Engineer: The target is the archaeal UPF0235 protein AYK25_04275, or possibly one domain of it: MTSFTEAIKESKEGALLYLIVAPRSSQTVFPYKFNQWRKSIEIKVASAAKDNKANTEMIETLARFFQLSSNDVIIVNGEKSKEKIVCLRKVSKEIVIEKLKRFIHE

The starting binder is a nanobody: QLQLVESGGGLVQAGGSLRLSCTASGFAITKGWFRQGPGKEREFVASISVLGTSTYYADSVKGRFTISRDNAKNTLYLQMNSLKSEDTAVYYCATSDYYPREAVSESDFDYWGKGTRVTVSS

Predicted structure:
Amino acid sequence: MTSFTEAIKESKEGALLYLIVAPRSSQTVFPYKFNQWRKSIEIKVASAAKDNKANTEMIETLARFFQLSSNDVIIVNGEKSKEKIVCLRKVSKEIVIEKLKRFIHE
Amino acid sequence: QLQLVESGGGLVQAGGSLRLSCTASGFAITKGWFRQGPGKEREFVASISVLGTSTYYADSVKGRFTISRDNAKNTLYLQMNSLKSEDTAVYYCATSDYYPREAVSESDFDYWGKGTRVTVSS
Repeated sequence: MTSFTEAIKESKEGALLYLIVAPRSSQTVFPYKFNQWRKSIEIKVASAAKDNKANTEMIETLARFFQLSSNDVIIVNGEKSKEKIVCLRKVSKEIVIEKLKRFIHE
Repeated sequence: QLQLVESGGGLVQAGGSLRLSCTASGFAITKGWFRQGPGKEREFVASISVLGTSTYYADSVKGRFTISRDNAKNTLYLQMNSLKSEDTAVYYCATSDYYPREAVSESDFDYWGKGTRVTVSS
């Protein structure tokens, strides 16, 4: 059985979060759902896909959800892709799982 | 499908410089460089943490090589200065699904590129 925790990895600098970004949504939603095929958590953003605007909205949304500064949400892979890996600086995998488990049904 | 592609190798005279690049496709975080010289086993060269705050180097290259990454380009770099004939090798980049505190051993890495050849002439 595949769990949403597979979208979350521990790293020396913070938790890594595997995301799929859906742009041009009617509303911003995080977390939206766990994608078992891609082992990633889906996030909806209102902004268009091809500009820094979608990335900026994603970063701000994650920062609000995890109670972090936007400077602590760093894209480490997929800057120009809907499939992204972000680092949540100085946040453990366990904290990320704890905050997400109330919002993701498997 | 993960694919790692190294580039920037070539022929260079001793004392010269080269910059290697490694670009990954798919969900990947490239972290390290290894090399295999003629008749030798593949050996660790350098690795870097996902945000670049920690770097690790083999003693033989420390002070001469610099590892770095560019997240916007999904690219890992190895700047090689003061090259010696002993640096002649095929250079491989590598990635890991696991991110230990110190990734310096071949067993810490899961996926490897095909390599780029560096030849240092006297």

How does it sit on the target?

Analyst: All structures and binding outcomes here are computed rather than measured. Numbering is sequential along each chain and follows no antibody scheme.

The binder lies against the target's strands and a neighbouring loop. Binder Phe27 rests on target Tyr18, Glu83, Lys84 and Ile85, with binder Ile29 nearby on target Val76 and Ile85. Binder Ser49, Val50, Leu51 and Thr53 hydrogen-bond to Glu13 in the target's loop, while binder Tyr99 lies against target Lys9, Ser11 and Leu16.

Engineer: What happens on changing the binder's phenylalanine 27 to tryptophan and arginine 101 to glutamine?

Analyst: The mutant ranks far worse than the start, and it has no reliable placement on the target. Tryptophan may be too bulky for the spot beside target Tyr18 and Ile85. Binder Arg101 only grazes target Lys12, but the effects of the two edits cannot be separated.

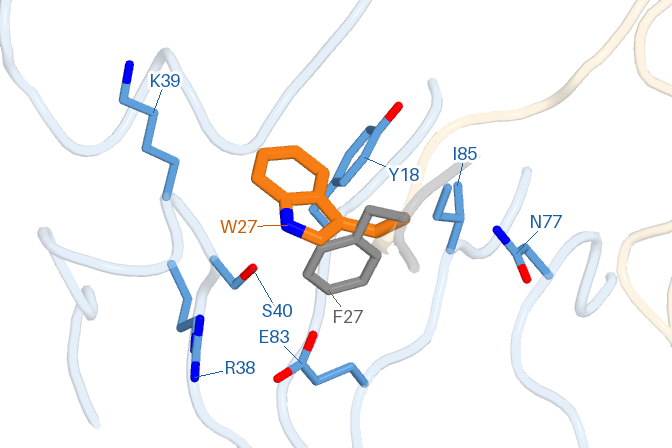
Phenylalanine 27 to tryptophan, with the old side chain gray, the new one orange, and target residues including Tyr18, Glu83 and Ile85 blue. Each close-up shows one of several predicted models, with close polar atoms joined by dashes; a bond that most other predictions lack is treated as absent in the text.

Engineer: How about alanine 28 to glycine?

Analyst: It is predicted to be harmless, ranking about level with the start, which remains the running best. The hydrogen bond to target Asn77 uses the binder's backbone, so it survives the loss of the methyl group. Binder Asn74 also gains a contact with that residue.

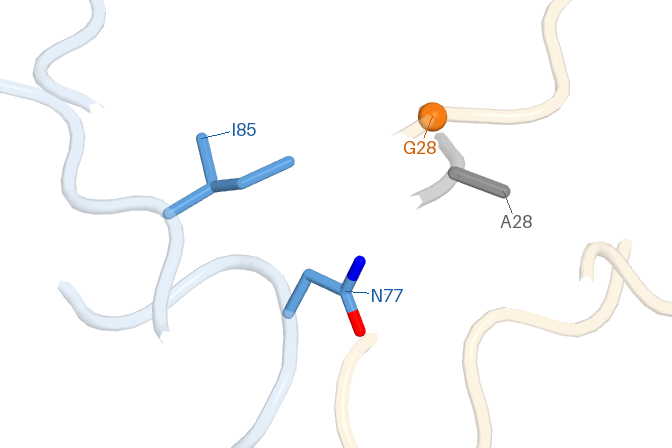
Alanine 28 to glycine, with target Asn77 and Ile85.

Engineer: And isoleucine 29 to leucine?

Analyst: The modelled interaction gets weaker. Binder Ile29 fits against target Val76 and Ile85, whereas the mutant's position is uncertain. The two side chains are similarly hydrophobic but branch at different carbons, which suggests that shape matters here.

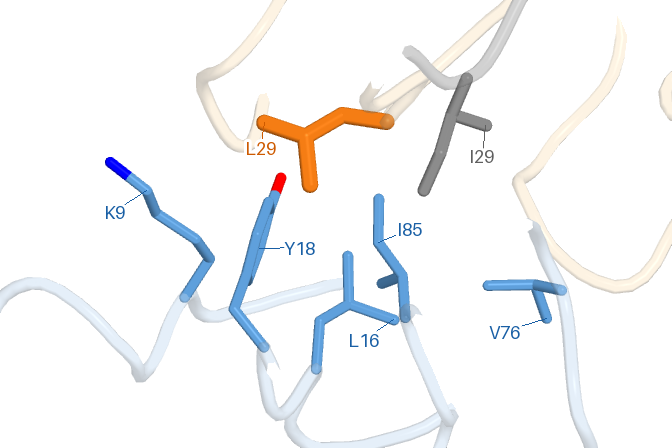
Isoleucine 29 to leucine, near target Leu16, Val76 and Ile85.

Engineer: What does serine 49 to aspartate do?

Analyst: It is predicted to be very harmful. The serine hydrogen-bonds to target Glu13, and no convincing complex emerges with aspartate. A negative charge beside that glutamate would probably repel it.

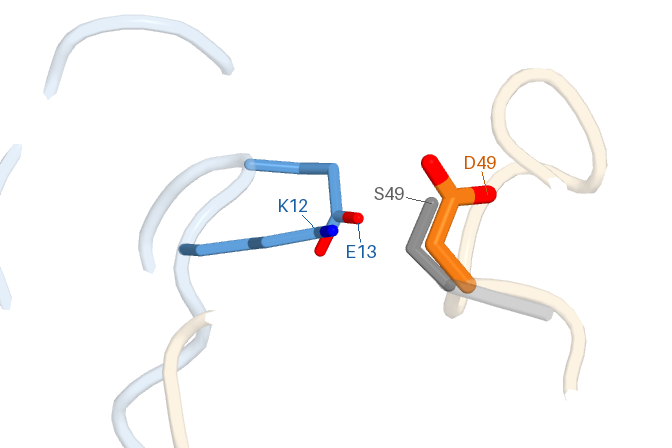
Serine 49 to aspartate, with target Lys12 and Glu13.

Engineer: What about the opposite charge, serine 49 to arginine?

Analyst: That also ranks far worse, with no dependable pose. Arginine could in principle replace the serine's hydrogen bond to target Glu13 with a salt bridge. Since both charges fare badly, the likelier reading is that this position suits a small, neutral side chain.

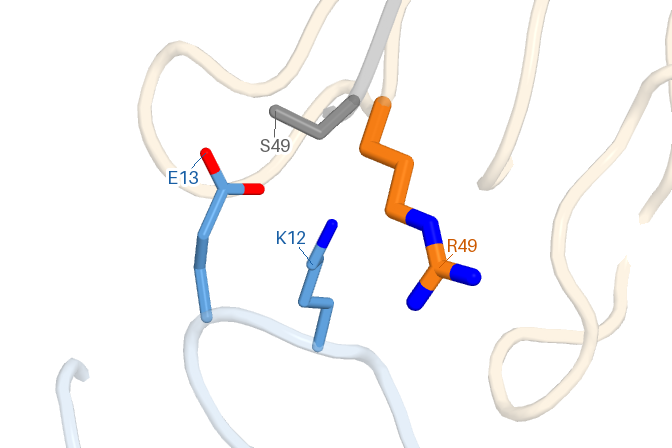
Serine 49 to arginine, with target Lys12 and Glu13.

Engineer: Suppose a mutant combines isoleucine 29 to leucine, leucine 51 to valine and tyrosine 99 to proline?

Analyst: The modelled interaction gets much weaker, and the new contacts are unresolved. Valine may not reach target Ile74, Cys87 and Arg89 as binder Leu51 does. Proline removes the ring lying against target Lys9, Ser11 and Leu16 and constrains the backbone. The edit at 29 is already unfavorable alone, so any of the three could contribute.

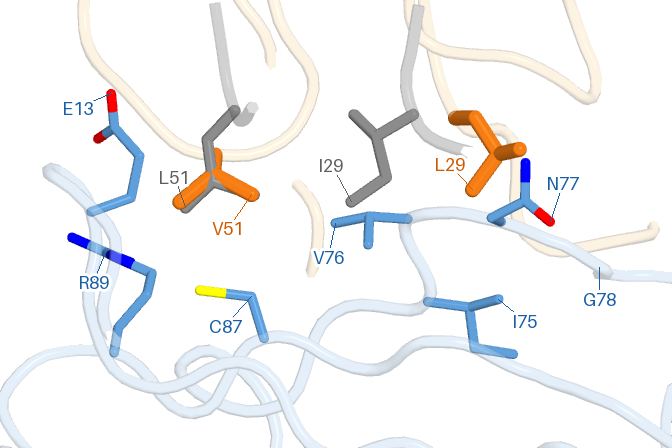
Leucine 51 to valine and isoleucine 29 to leucine, with target Glu13, Val76, Cys87 and Arg89.

Engineer: How does tyrosine 56 to phenylalanine fare?

Analyst: It ranks about the same and is not carried forward. Removing the hydroxyl costs a hydrogen bond to target Lys12 and leaves the ring without a lasting target contact. That bond appears to contribute little, perhaps because water can satisfy the lysine equally well.

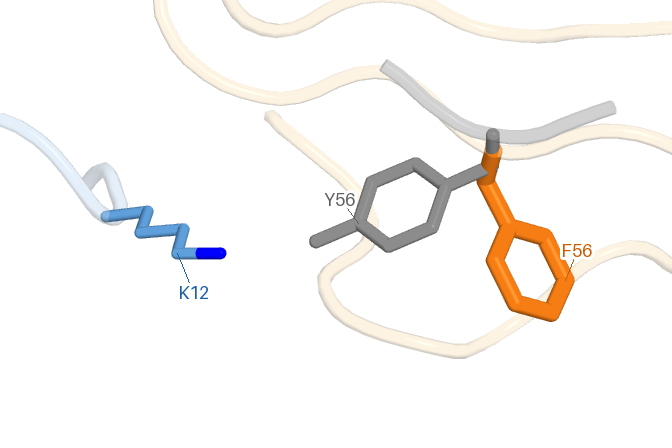
Tyrosine 56 to phenylalanine, with target Lys12.

Engineer: What comes of alanine 28 to phenylalanine, isoleucine 29 to leucine and arginine 101 to tyrosine?

Analyst: Together they are predicted to be very harmful. The binder cannot be placed with confidence, so the backbone bond to target Asn77 and the contacts with target Val76 and Ile85 are in doubt. The new rings may add crowding to the unfavorable leucine, though neither is examined alone.

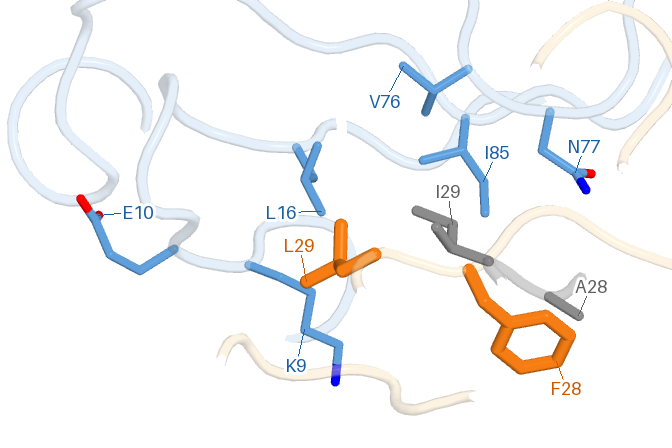
Isoleucine 29 to leucine and alanine 28 to phenylalanine, with target Val76, Asn77 and Ile85.

Engineer: And leucine 51 to asparagine by itself?

Analyst: This mutant ranks far worse and has no trustworthy pose. Binder Leu51 bonds to target Glu13 through its backbone and nestles among target Glu13, Ile74, Cys87 and Arg89. A polar amide is probably a poor substitute against the nonpolar parts of those residues.

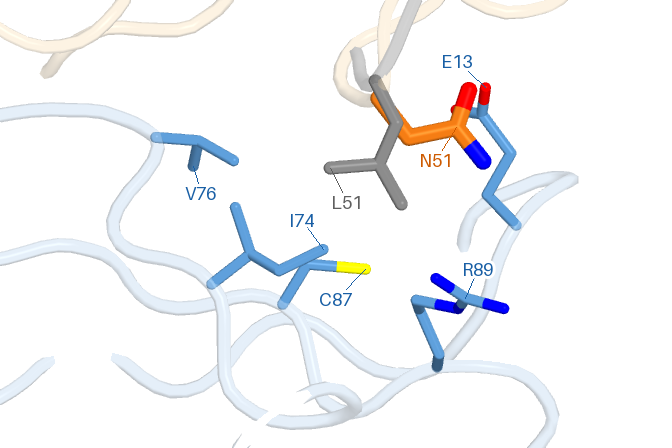
Leucine 51 to asparagine, with target Glu13, Ile74, Cys87 and Arg89.

Engineer: What about leucine 51 to lysine, threonine 53 to isoleucine and arginine 101 to tyrosine?

Analyst: The modelled interaction gets much weaker, leaving no clear arrangement to inspect. Lysine would bring a positive charge near target Arg89, and isoleucine lacks the hydroxyl that bonds to target Glu13. Either could matter, and a role for the tyrosine cannot be excluded.

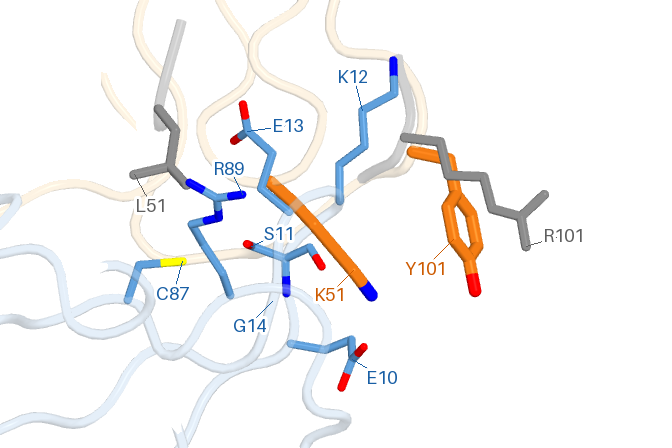
Leucine 51 to lysine and arginine 101 to tyrosine, with target Lys12, Glu13, Cys87 and Arg89.

Engineer: How does leucine 51 to aspartate compare?

Analyst: It ranks far worse than the running best, which is still the start. No reliable pose shows aspartate pairing with target Arg89. As with asparagine, losing the leucine's hydrophobic contact is a plausible cause, and target Glu13 may also repel the new charge.

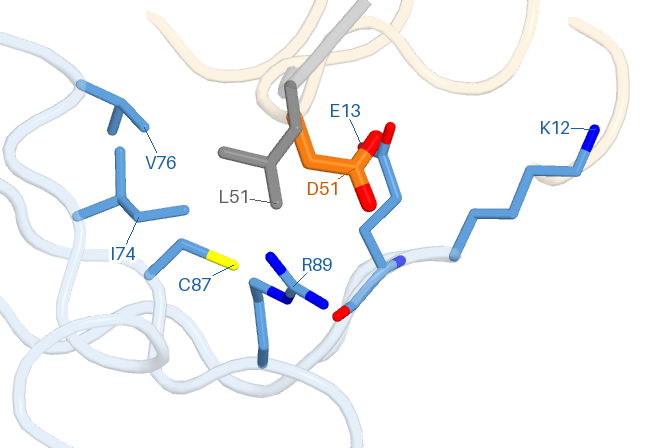
Leucine 51 to aspartate, with target Glu13, Ile74, Cys87 and Arg89.

Engineer: What does phenylalanine 27 to glutamine do?

Analyst: The modelled interaction gets stronger, and this mutant becomes the running best. Glutamine keeps the contacts with target Tyr18, Glu83 and Ile85, and it hydrogen-bonds to the backbone of target Lys84, a residue the ring simply rests against. That added bond may explain the gain in this setting.

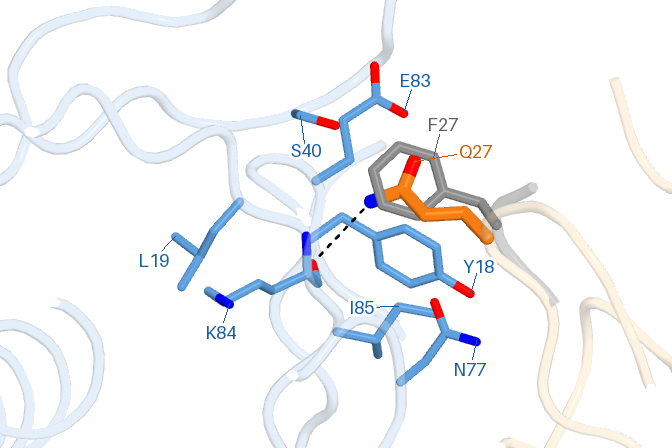
Phenylalanine 27 to glutamine, with target Tyr18, Glu83, Lys84 and Ile85.

Engineer: And lysine 31 to methionine with aspartate 110 to glutamate?

Analyst: The pair is predicted to be helpful, and both edits join the running best. Neither position has a steady target contact before or after, but the interface shifts. Binder Gln27 trades its bond to target Lys84 for one to target Asn77, which loses its bond to binder Ala28. Binder Ile29 leaves target Val76 and meets target Lys9 and Ser11. The effect may be indirect, through loop shape, and cannot be assigned to either edit.

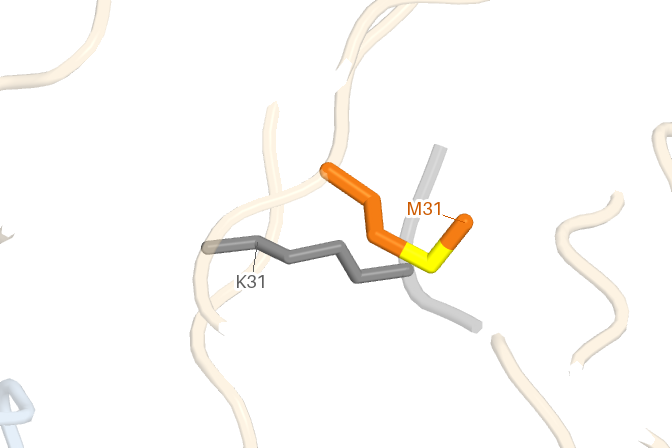
Lysine 31 to methionine, with no target residue close enough to draw.

Engineer: What happens with serine 49 to arginine, leucine 51 to tyrosine and threonine 53 to lysine?

Analyst: The mutant ranks far worse, and its position on the target is unclear. All three original residues hydrogen-bond to target Glu13, and larger replacements probably crowd that loop. The arginine alone is predicted to be very harmful in the starting design.

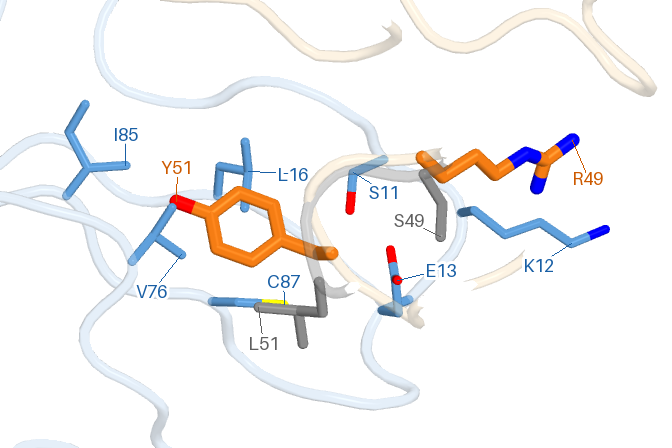
Leucine 51 to tyrosine and serine 49 to arginine, with target Lys12, Glu13 and Cys87.

Engineer: What about threonine 53 to isoleucine alone?

Analyst: It is predicted to be harmful. Isoleucine still touches target Glu13 and keeps the backbone hydrogen bond, but the side-chain bond disappears. Both residues branch close to the backbone, so the threonine's hydroxyl is probably the useful feature.

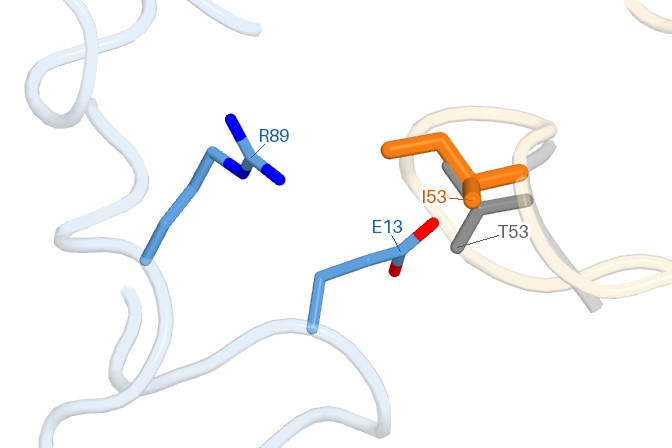
Threonine 53 to isoleucine, with target Glu13 and Arg89.

Engineer: How does glutamine 27 to phenylalanine fare, restoring the original residue?

Analyst: It ranks better and becomes the running best. Glutamine bonds to target Asn77 and touches target Ile85, while the ring lies against both and against target Val76. Binder Val50 also reaches that valine, and binder Ile29 loses target Ser11. The ring now has different neighbours than at the start, so the edits at 31 and 110 may have changed which side chain suits this position.

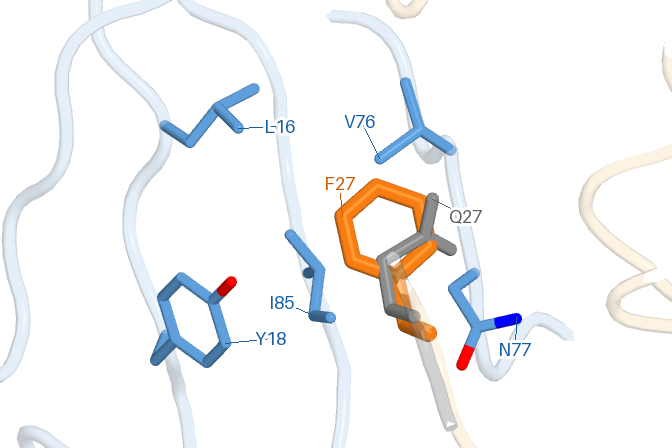
Glutamine 27 to phenylalanine, with target Val76, Asn77 and Ile85.

Engineer: And isoleucine 29 to phenylalanine?

Analyst: The modelled interaction gets much weaker. The isoleucine now sits against target Lys9 and Leu16, and the mutant has no well-defined placement. Taken with the leucine result, this suggests that being hydrophobic is not enough without a matching size and shape.

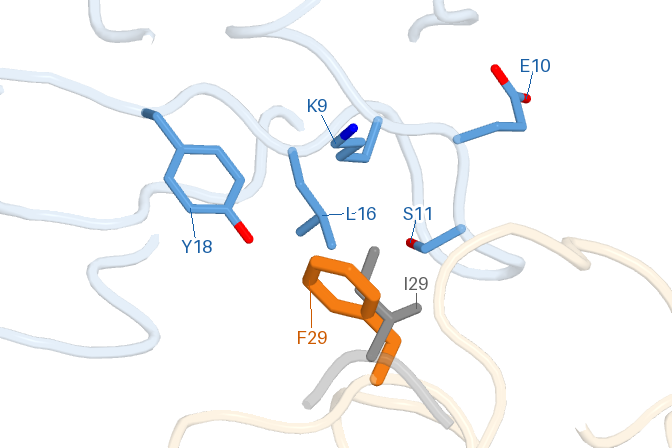
Isoleucine 29 to phenylalanine, with target Lys9, Leu16 and Tyr18.

Engineer: What comes of alanine 28 to glycine, aspartate 97 to glutamine and arginine 101 to glycine?

Analyst: The combination ranks better, and all three edits are kept. Binder positions 28 and 101 have no persistent target contact before or after, and position 97 only brushes target Lys9 either way. These contacts do not explain the gain, and no single edit can take the credit.

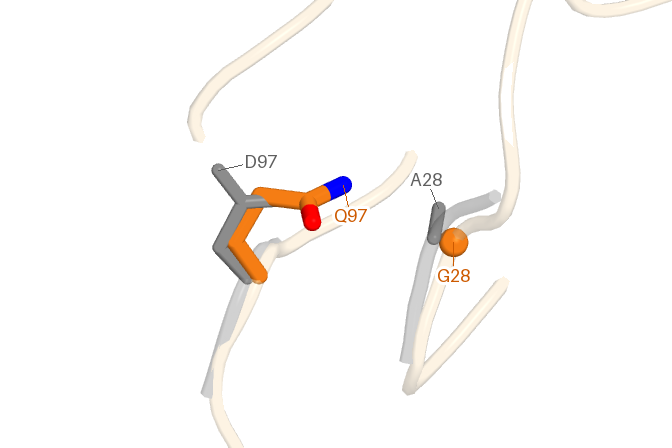
Aspartate 97 to glutamine and alanine 28 to glycine, with no target residue close enough to draw.

Engineer: Which design is best overall?

Analyst: That last mutant, which ranks far better than the start and has a confidently predicted interface. It differs from the starting binder by Gly28, Met31, Gln97, Gly101 and Glu110.

Its sequence is: QLQLVESGGGLVQAGGSLRLSCTASGFGITMGWFRQGPGKEREFVASISVLGTSTYYADSVKGRFTISRDNAKNTLYLQMNSLKSEDTAVYYCATSQYYPGEAVSESDFEYWGKGTRVTVSS

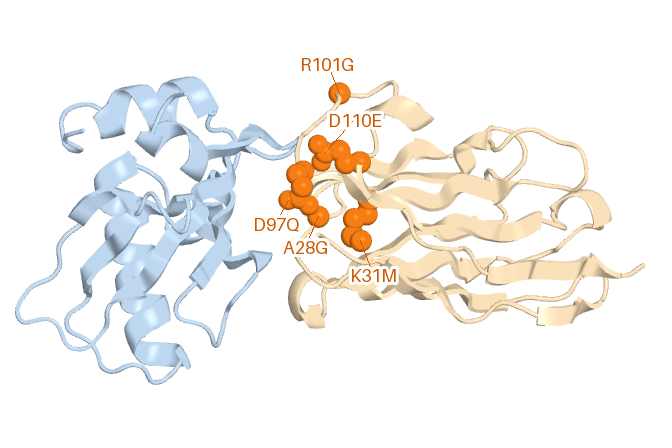
The whole final complex, with the target pale blue, the binder pale orange and the side chains that differ from the start as orange spheres.

Engineer: So what does this target want from a binder?

Analyst: The predictions favor a close fit around target Glu13, with backbone hydrogen bonds from binder residues 50 to 53 and small hydroxyl side chains at Ser49 and Thr53. Binder Leu51 supplies hydrophobic contact with target Ile74 and Arg89.

Along the strands, they favor binder Ile29 against target Lys9 and Leu16, and binder Phe27 against target Val76, Asn77 and Ile85. The preference at 27 depends on context, since glutamine ranks better before positions 31 and 110 change. Binder Tyr99 covers target residues 10 to 12, and binder Asn71 and Asn74 bond to target Asn77, although no mutant isolates their value.

The predictions argue against aspartate or arginine at binder position 49, polar or charged replacements at 51, losing the hydroxyl at 53, and leucine or phenylalanine at 29. They favor preserving these contact residues and varying positions with little direct contact, where all the retained edits lie.